Nanobody variants against a Chlorobiaceae addiction module antitoxin

The target, an addiction module antitoxin from Chlorobiaceae: MKVQWSRSARKRLEEIEAYISLDRPETARKLIRSLITKTALKLSQYPQIGRAGRLAGTRELVYRDAPFLVVYTVRNDTITVLTVFHTSQQFPQSSSSDL

The starting nanobody: QVQLVESGGGLVQPGGSLRLSCAASGFTLGPNTTYDMGWFRQAPGQGLEAVAAISGGGGSTYYADSVKGRFTISRDNSKNTLYLQMNSLRAEDTAVYYCAAIIYEFDDELIVRVYWGQGTLVTVSS

Predicted structure:
């Protein structure tokens, strides 16, 4: 199983690393490497583990213990990561206050 | 083609020790390629659990909290062999142990390939 991070996804990882580095510079690289590795391991084992994504044909892997959302597609034996969000920056992390 | 062959599993009493080996072959590493290796385990009825990992350069190691202080991951670069020394074994360490290789290729994209061995059974029982 191959997990392929698009150029756009790589750029997002660099941006997230820079953001985390503002507060915890020594742990930022380790956290990003851990995200890459955990995503590859999870999706190689369970390609369909993510929920249906907002864009048609995509899936979203949400981490419960980290503020990341990974947007990916699955085709044959290749998983392509299209982008990554740092959920405290861009998404409502709870489904909303209506819950 | 990357191949991983585990060995060293078996039956052992609580408090005992085992050493697992994973012989890796078929690595073709380009100038922008690195890899990590690790041990994972699956107990009956459970999902896979990461046990320990080591970076390609050997500079970084990671251990699950449940095994810290008892297990040691190491590698022999001359033989492309990964080891897991397991000491002070407990019944809860009973599982099939899998070796994994994670290959990272940098170019315009980041490509990550995961390869798994077939596993070796460790049983900790009186």
């Amino acid at each position: 199983m191959k997990v392929q991070w698009s150029r756009s996804a790589r750029k997002r990882l660099e941006e997230i690393e820079a953001y985390i580095s503002l507060d915890r510079p020594e742990t930022a690289r380790k956290l990003i490497r851990s995200l890459i590795t955990k995503t590859a391991l999870k999706l190689s084992q369970y390609p369909q583990i993510g929920r249906a994504g907002r864009l048609a044909g995509t899936r979203e892997l949400v981490y419960r213990d980290a503020p990341f959302l990974v947007v990916y597609t699955v085709r044959n034996d290749t998983i392509t990561v299209l982008t990554v969000f740092h959920t405290s920056q861009q998404f409502p992390q709870s489904s909303s206050s209506d819950l | 083609q990357v191949q991983l062959v585990e060995s060293g599993g078996g039956l052992v009493q609580p408090g005992g020790s085992l050493r697992l080996s994973c012989a890796a072959s078929g690595f073709t590493l380009g100038p922008n390629t690195t890899y990590d290796m690790g041990w994972f385990r699956q107990a009956p009825g459970q999902g896979l659990e990461a046990v320990a990992a080591i970076s390609g350069g050997g500079g970084s190691t990671y251990y699950a909290d449940s095994v810290k202080g008892r297990f040691t991951i190491s590698r022999d670069n001359s033989k492309n062999t990964l080891y897991l020394q397991m000491n002070s074994l407990r019944a809860e360490d009973t599982a099939v142990y899998y070796c994994a290789a994670i290959i990272y290729e940098f170019d315009d994209e980041l490509i990550v390939r995961v390869y798994w061995g077939q596993g070796t059974l460790v049983t900790v029982s009186s």

The binder's CDR3 loop pairs backbone to backbone with a target strand spanning K2 to W5. Nearby target helices present the positive charges of R7, R10 and R33 and a largely nonpolar surface around I36, A40 and L41. Numbering is sequential along each chain, with no antibody scheme, and all replacements are in the binder. Every structure and binding outcome here is computed, and none has been tested experimentally. Each design is compared with the current lead, initially the starting nanobody.

Does D108E+L110I damage the interface? No, it is predicted to benefit binding. Binder I110 keeps leucine's backbone hydrogen bond to target W5 and its packing against W5 and I36, and also reaches R10. Binder E108 only grazes target R7, where aspartate made a salt bridge. Better packing may outweigh that loss, though neither replacement is tested alone. This design becomes the current lead.

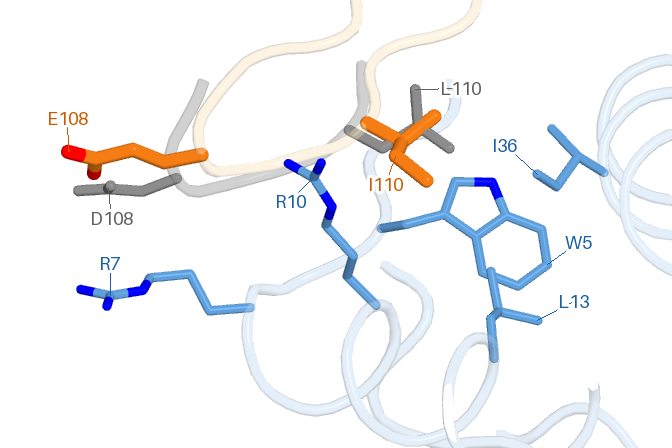
L110I+D108E near target W5, R7, R10 and I36, with old side chains gray, new ones orange and target residues blue. Here and below, any dashes link polar atoms that lie close in one sampled model; the text goes by what most predictions agree on, which may be fewer bonds.

Up, down or flat: where does V112L+V114Y send predicted binding? Far down. In the current lead, both valines bond to the target through their backbones and rest against target A40, with binder V114 also meeting L41 and S44. The variant cannot be placed reliably. Larger side chains may not fit so close to the helix.

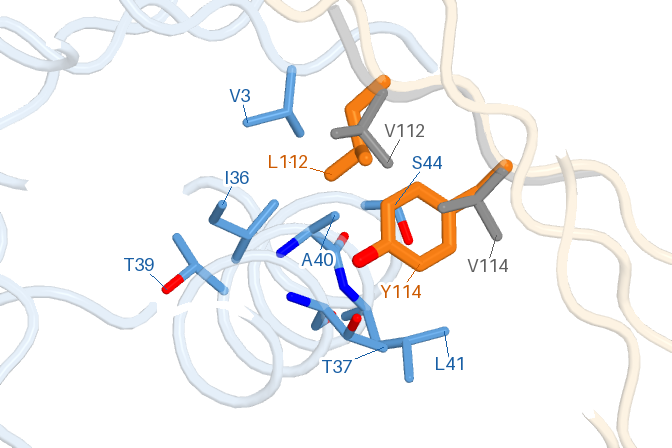
V112L+V114Y laid onto the earlier design's pose, near target V3, A40, L41 and S44.

How does Y104R+E109N+V114K affect the favorability of binding? It drops steeply in the prediction. In the current lead, binder Y104 touches target I36 and hydrogen-bonds to T37, binder E109 bonds to target Q4, and binder V114 covers target A40 and L41. No dependable arrangement emerges for the variant. Placing two positive charges against mostly nonpolar parts of an already positive target is a plausible cause.

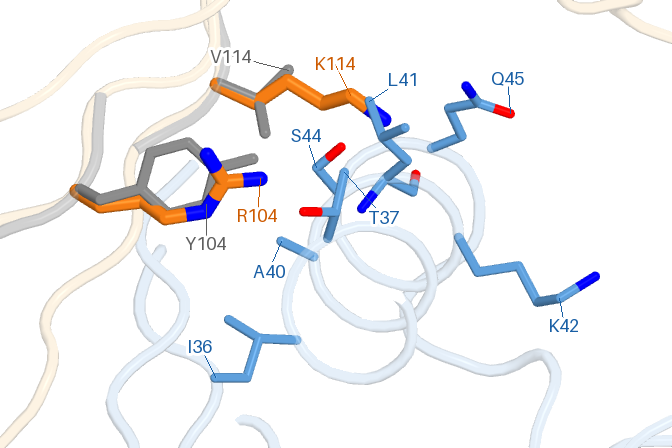
Y104R+V114K laid onto the earlier design's pose, near target I36, T37, A40 and L41.

What change in affinity follows from E109V+I111T? Predicted affinity rises. Binder V109 gives up glutamate's hydrogen bond to target Q4 but still lies against Q4 and S6. Binder T111 supplies a new bond to target Q4 while keeping isoleucine's contact with K2. Valine and threonine both branch next to the backbone, which generally suits strands and may help here. Both carry forward into the current lead.

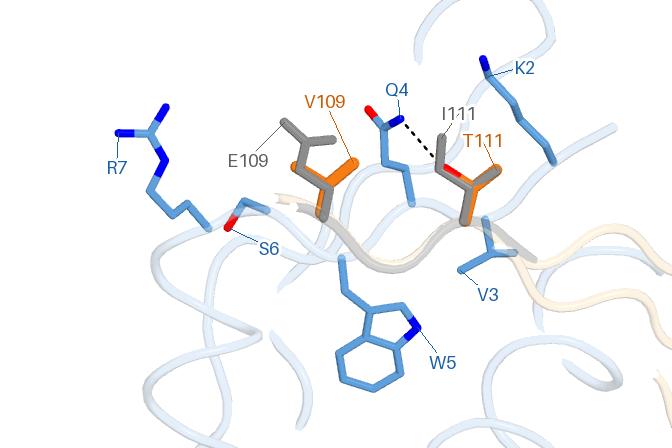
E109V+I111T beside target K2, Q4 and S6.

Does I110M+T111V reduce affinity for the target? Yes, predicted affinity decreases sharply. The variant's position is uncertain, so only the old contacts offer clues. Valine lacks the hydroxyl with which binder T111 bonds to target Q4, and flexible methionine may sit less snugly than isoleucine among target W5, R10 and I36.

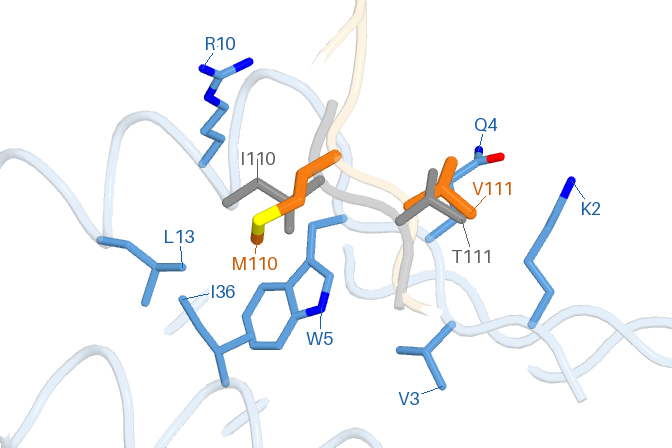
I110M+T111V with target Q4, W5, R10 and I36.

Does Y104W+E108R give the target a stronger partner than the current lead? No, a much weaker one is predicted. Binder W104 still lies against target R33 and I36 but loses tyrosine's hydrogen bond to T37. Binder E108 forms a salt bridge with target R7 in the current lead, whereas arginine puts a like charge there. Its new backbone hydrogen bond to target R10 apparently cannot compensate.

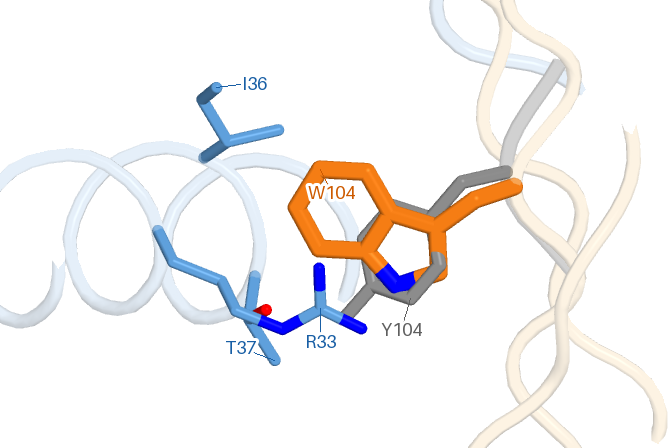
Y104W beside target R33, I36 and T37.

Is the interface harmed by D107Q+I110E? Yes, binding is expected to suffer greatly. In the current lead, binder D107 makes a backbone hydrogen bond to target R10, and binder I110 nestles against target W5 and I36. The variant has no trustworthy placement. Burying glutamate's charge among those nonpolar residues is the likelier problem.

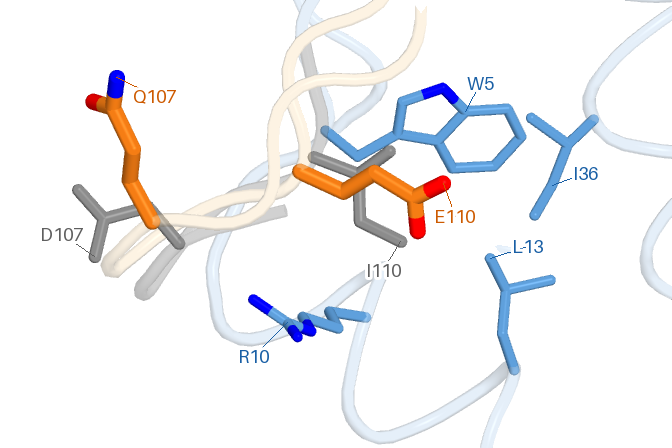
D107Q+I110E with target W5, R10, L13 and I36.

Is predicted binding up, down or flat with F106Q+V109H? Down. Binder Q106 settles against target R10, which phenylalanine only brushed, and binder H109 meets target Q4 and S6 as valine did. These contacts do not explain the decline.

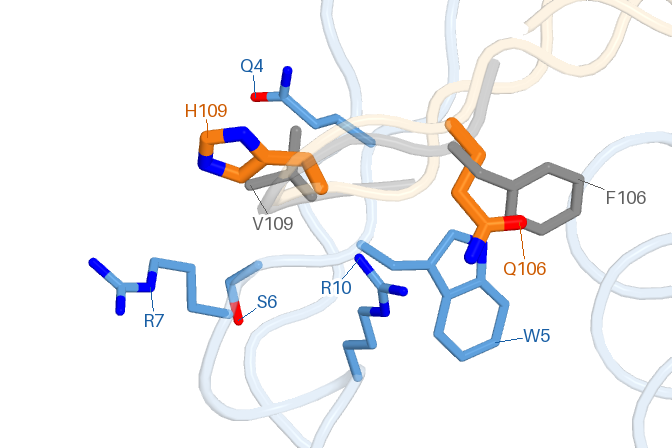
F106Q+V109H near target Q4, S6 and R10.

What does F106Q+D107W do to the favorability of binding? It lowers it in the model. Binder Q106 again leans on target R10, and binder W107 keeps aspartate's backbone bond to that residue. Binder T34 gains a hydrogen bond to target R33, and binder E108 gains packing with target R7. The loss is unexplained, a reminder that added contacts need not improve a design.

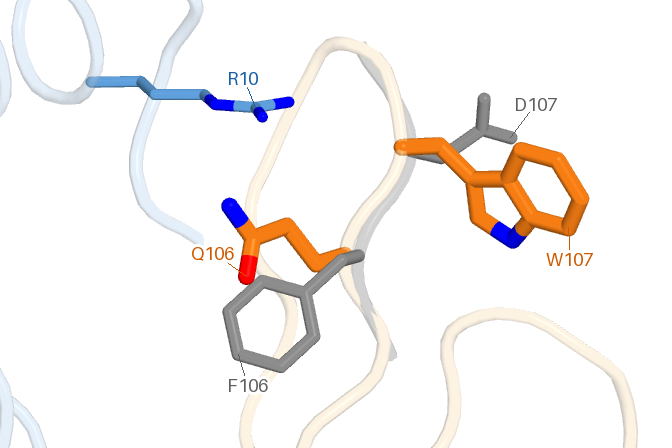
F106Q+D107W beside target R10.

How does affinity change with Y104Q+R113A? Predicted affinity falls a long way. Binder Q104 preserves the hydrogen bond to target T37 but loses the ring's packing against R33 and I36. Alanine at binder 113 removes a like charge near target K2, along with the packing there, and binder T111 loses its bond to target Q4. The lost contacts seem to outweigh any relief from repulsion.

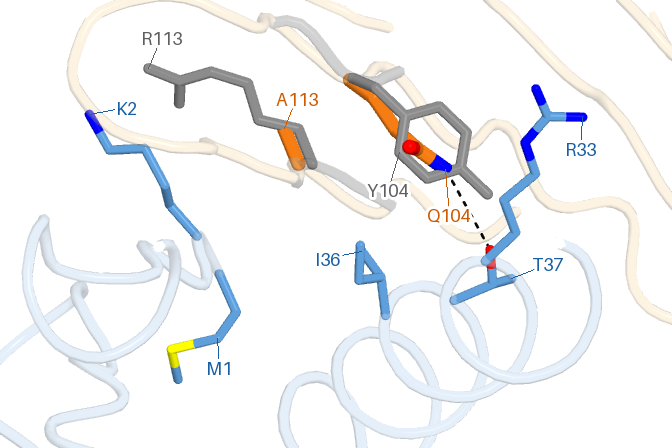
Y104Q+R113A with target K2, R33, I36 and T37.

Does V109G+T111I lower the binder's affinity? Yes, modeled affinity decreases. Glycine gives up valine's packing against target Q4 and S6, while binder I111 still touches target K2 but no longer hydrogen-bonds to Q4. Binder G109 gains a backbone bond to target R10, and binder F106 gains packing there, but these apparently do not offset a looser hold on the strand.

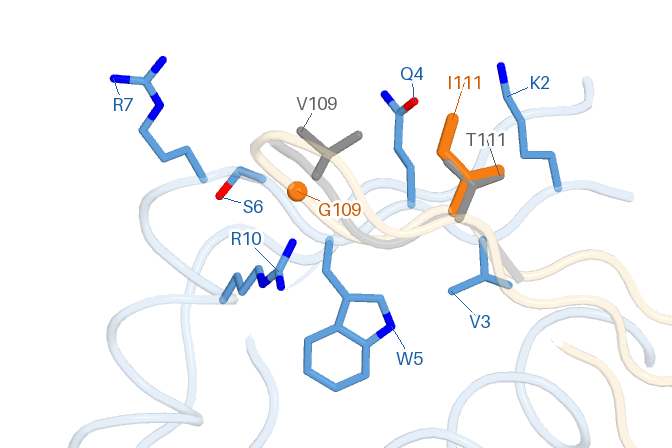
V109G+T111I near target K2, Q4, S6 and R10.

Would Y104W+F106Q make a stronger partner than the current lead? No, the prediction is a weaker one. Tryptophan again keeps the packing against target R33 and I36 without the bond to T37, and binder Q106 loses phenylalanine's faint contact with target R10. The decline is smaller than with Y104W+E108R, suggesting that E108R costs more than F106Q alongside this tryptophan.

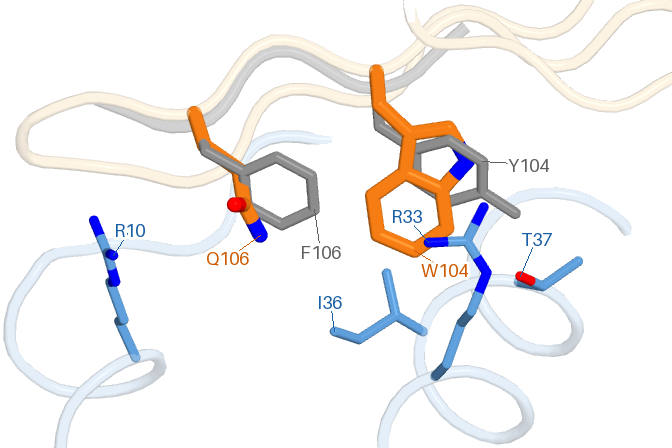
Y104W+F106Q with target R10, R33, I36 and T37.

Does D36W+Y104W+V114Q impair the interface? Yes, predicted binding suffers badly, and no reliable complex emerges. The replacements remove the charge that pairs binder D36 with target R33, the tyrosine that bonds to target T37, and the nonpolar valine over target A40 and L41. Any of these could contribute.

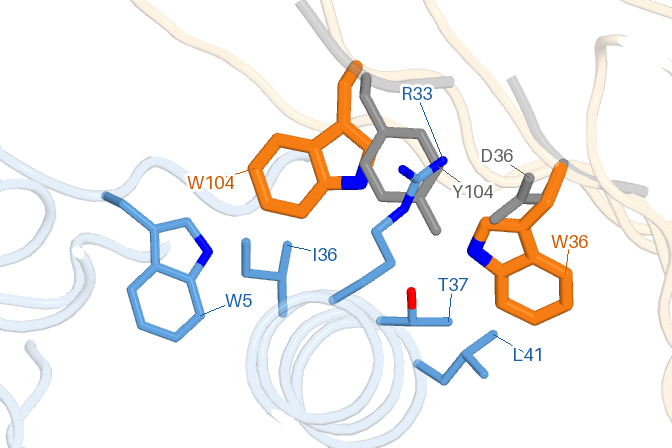
D36W+Y104W laid onto the earlier design's pose, near target R33, I36 and T37.

With I102V+I110T, does computed binding go up, go down or stay flat? It goes far down. The shorter binder V102 scarcely reaches target L41, against which isoleucine rested. Binder T110 keeps its backbone bond and packing with target W5 but loses R10 and I36. Both side chains shrink, suggesting that backbone pairing needs the support of well-filled nonpolar contacts.

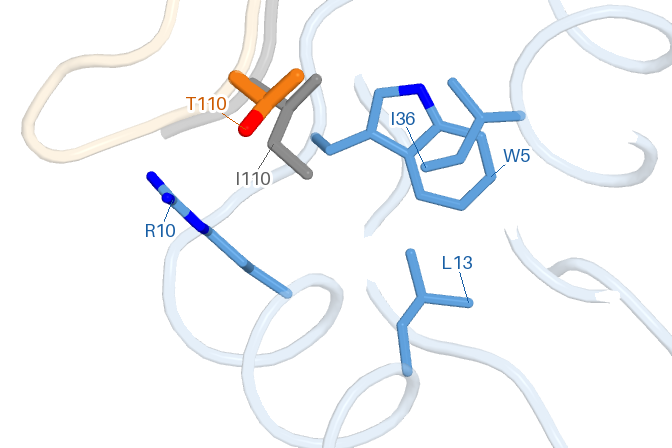
I110T among target W5, R10, L13 and I36.

How does the favorability of binding respond to V109L+I110F? It is predicted to fall sharply. Binder L109 only skims target Q4, W5 and R7, where valine sat against Q4 and S6. Binder F110 retains target W5 and I36 but loses R10, while binder T111 adds packing with target Q4. Both replacements remain hydrophobic, so shape and size probably matter here.

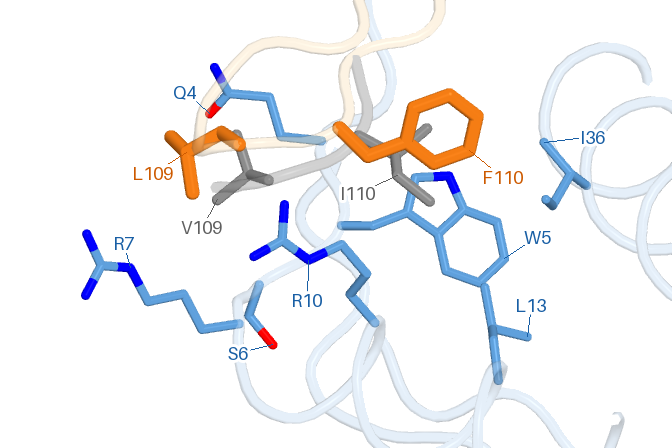
V109L+I110F near target Q4, W5, R10 and I36.

What happens to affinity with G57N+G58T+D107G? Predicted affinity rises. Binder positions 57 and 58, in CDR2, make no lasting target contact before or after, and binder G107 keeps the backbone bond to target R10. Elsewhere, binder T33 gains a backbone hydrogen bond to target R33, and binder E108 gains packing with target R7. The loops may settle differently, but no single replacement can be credited. All three join the current lead.

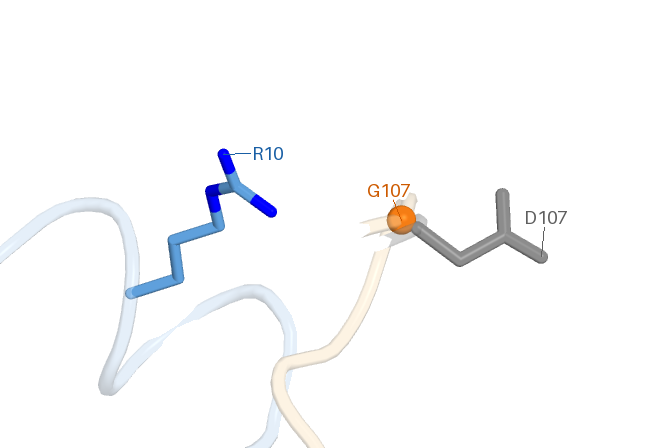
D107G beside target R10.

Is affinity reduced by G107Y+V109D? Yes, computed affinity decreases greatly. Binder Y107 retains the backbone bond to target R10, and binder D109 trades valine's packing against target Q4 for hydrogen bonds to Q4 and the R7 backbone. However, binder T111 loses its bond to target Q4, and binder T33 its bond to target R33. The new bonds may come at the expense of better ones.

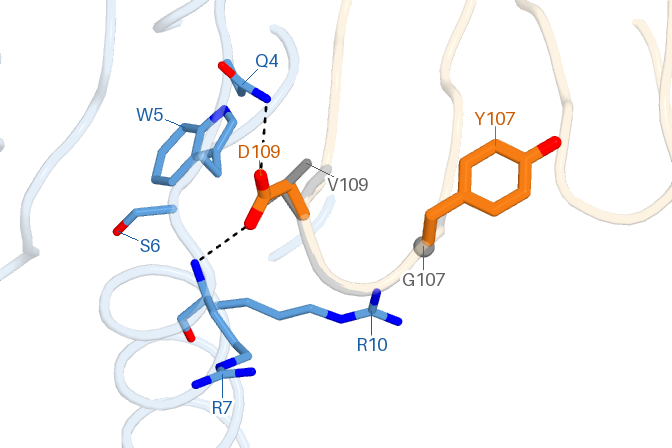
G107Y+V109D near target Q4, S6, R7 and R10.

Does the target gain a stronger partner from S60R+T111I+R113Y? No, a far weaker one is expected. Binder R60 brings a positive charge near target K30, where serine had no stable contact. Binder I111 and Y113 both still touch target K2, and the like charge there is gone, but so is the bond to target Q4. Contacts with target R7, R33 and L41 also slip, although binder V114 gains a backbone bond to target M1. New repulsion and these scattered losses plausibly add up.

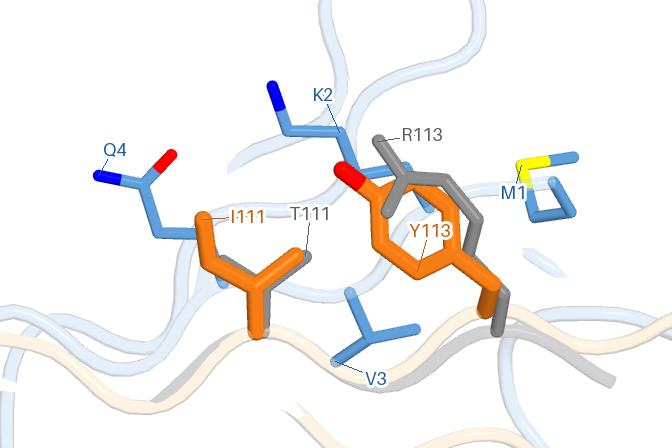
T111I+R113Y beside target M1, K2, V3 and Q4.

Would I102L+Y104D+V112Y damage the interface? Yes, binding is predicted to suffer severely. In the current lead, binder I102 rests against target T37 and L41, binder Y104 against target R33 and I36, and binder V112 against target A40. The variant cannot be positioned with confidence. Aspartate probably cannot stand in for the ring, and tyrosine may overcrowd valine's space.

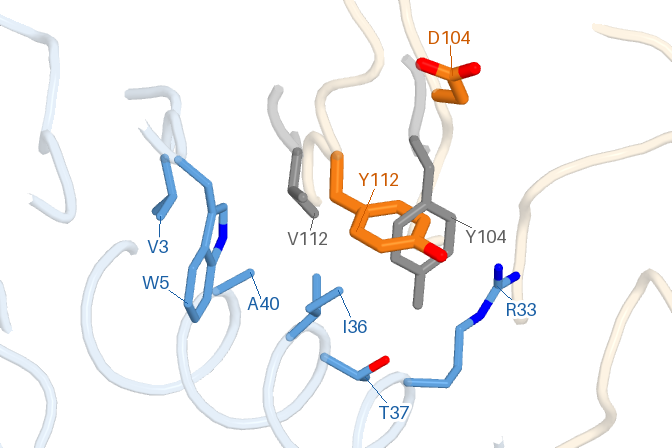
Y104D+V112Y laid onto the earlier design's pose, near target V3, R33, I36 and A40.

The best design of the series carries G57N+G58T+D107G+D108E+E109V+L110I+I111T. It is predicted to bind far better than the start, and its interface is modeled with confidence.

Its sequence: QVQLVESGGGLVQPGGSLRLSCAASGFTLGPNTTYDMGWFRQAPGQGLEAVAAISGNTGSTYYADSVKGRFTISRDNSKNTLYLQMNSLRAEDTAVYYCAAIIYEFGEVITVRVYWGQGTLVTVSS

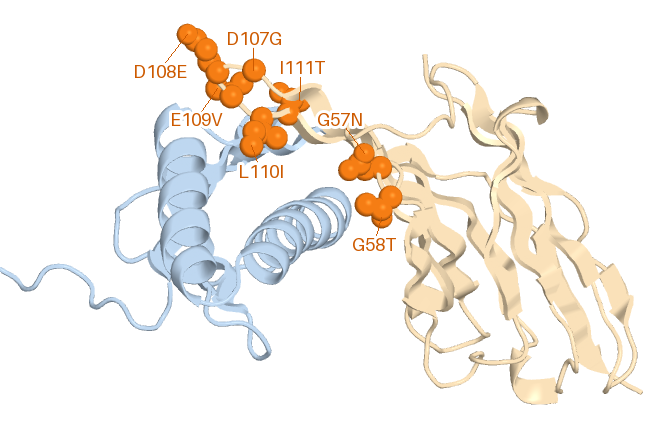
The whole final complex, with the target pale blue, the binder pale orange and side chains that differ from the start as orange spheres.

For this target, the predictions favor a CDR3 that pairs with target W5 and V3 through the backbones of binder 110 and 112. Side-chain preferences are inferences, since replacements always come in groups. Compact, branched residues fare best along this stretch: valine at 109 against target Q4 and S6, isoleucine at 110 against target W5 and R10, threonine at 111 bonding to target Q4, and valines at 112 and 114 over target A40.

On the helices, the predictions favor tyrosine at binder 104, which both covers target R33 and I36 and bonds to T37. They also favor keeping binder F40, I102 and W116 around target L41, and acidic residues at binder 36 and 108 facing target R33 and R7. Binder 107 reaches target R10 through its backbone, so glycine suffices. The changes to avoid, by these predictions, are added bulk at binder 112 and 114, polar or much larger residues at 110, losing the hydroxyl at 104 or 111, and new positive charges near the target's arginines and lysines.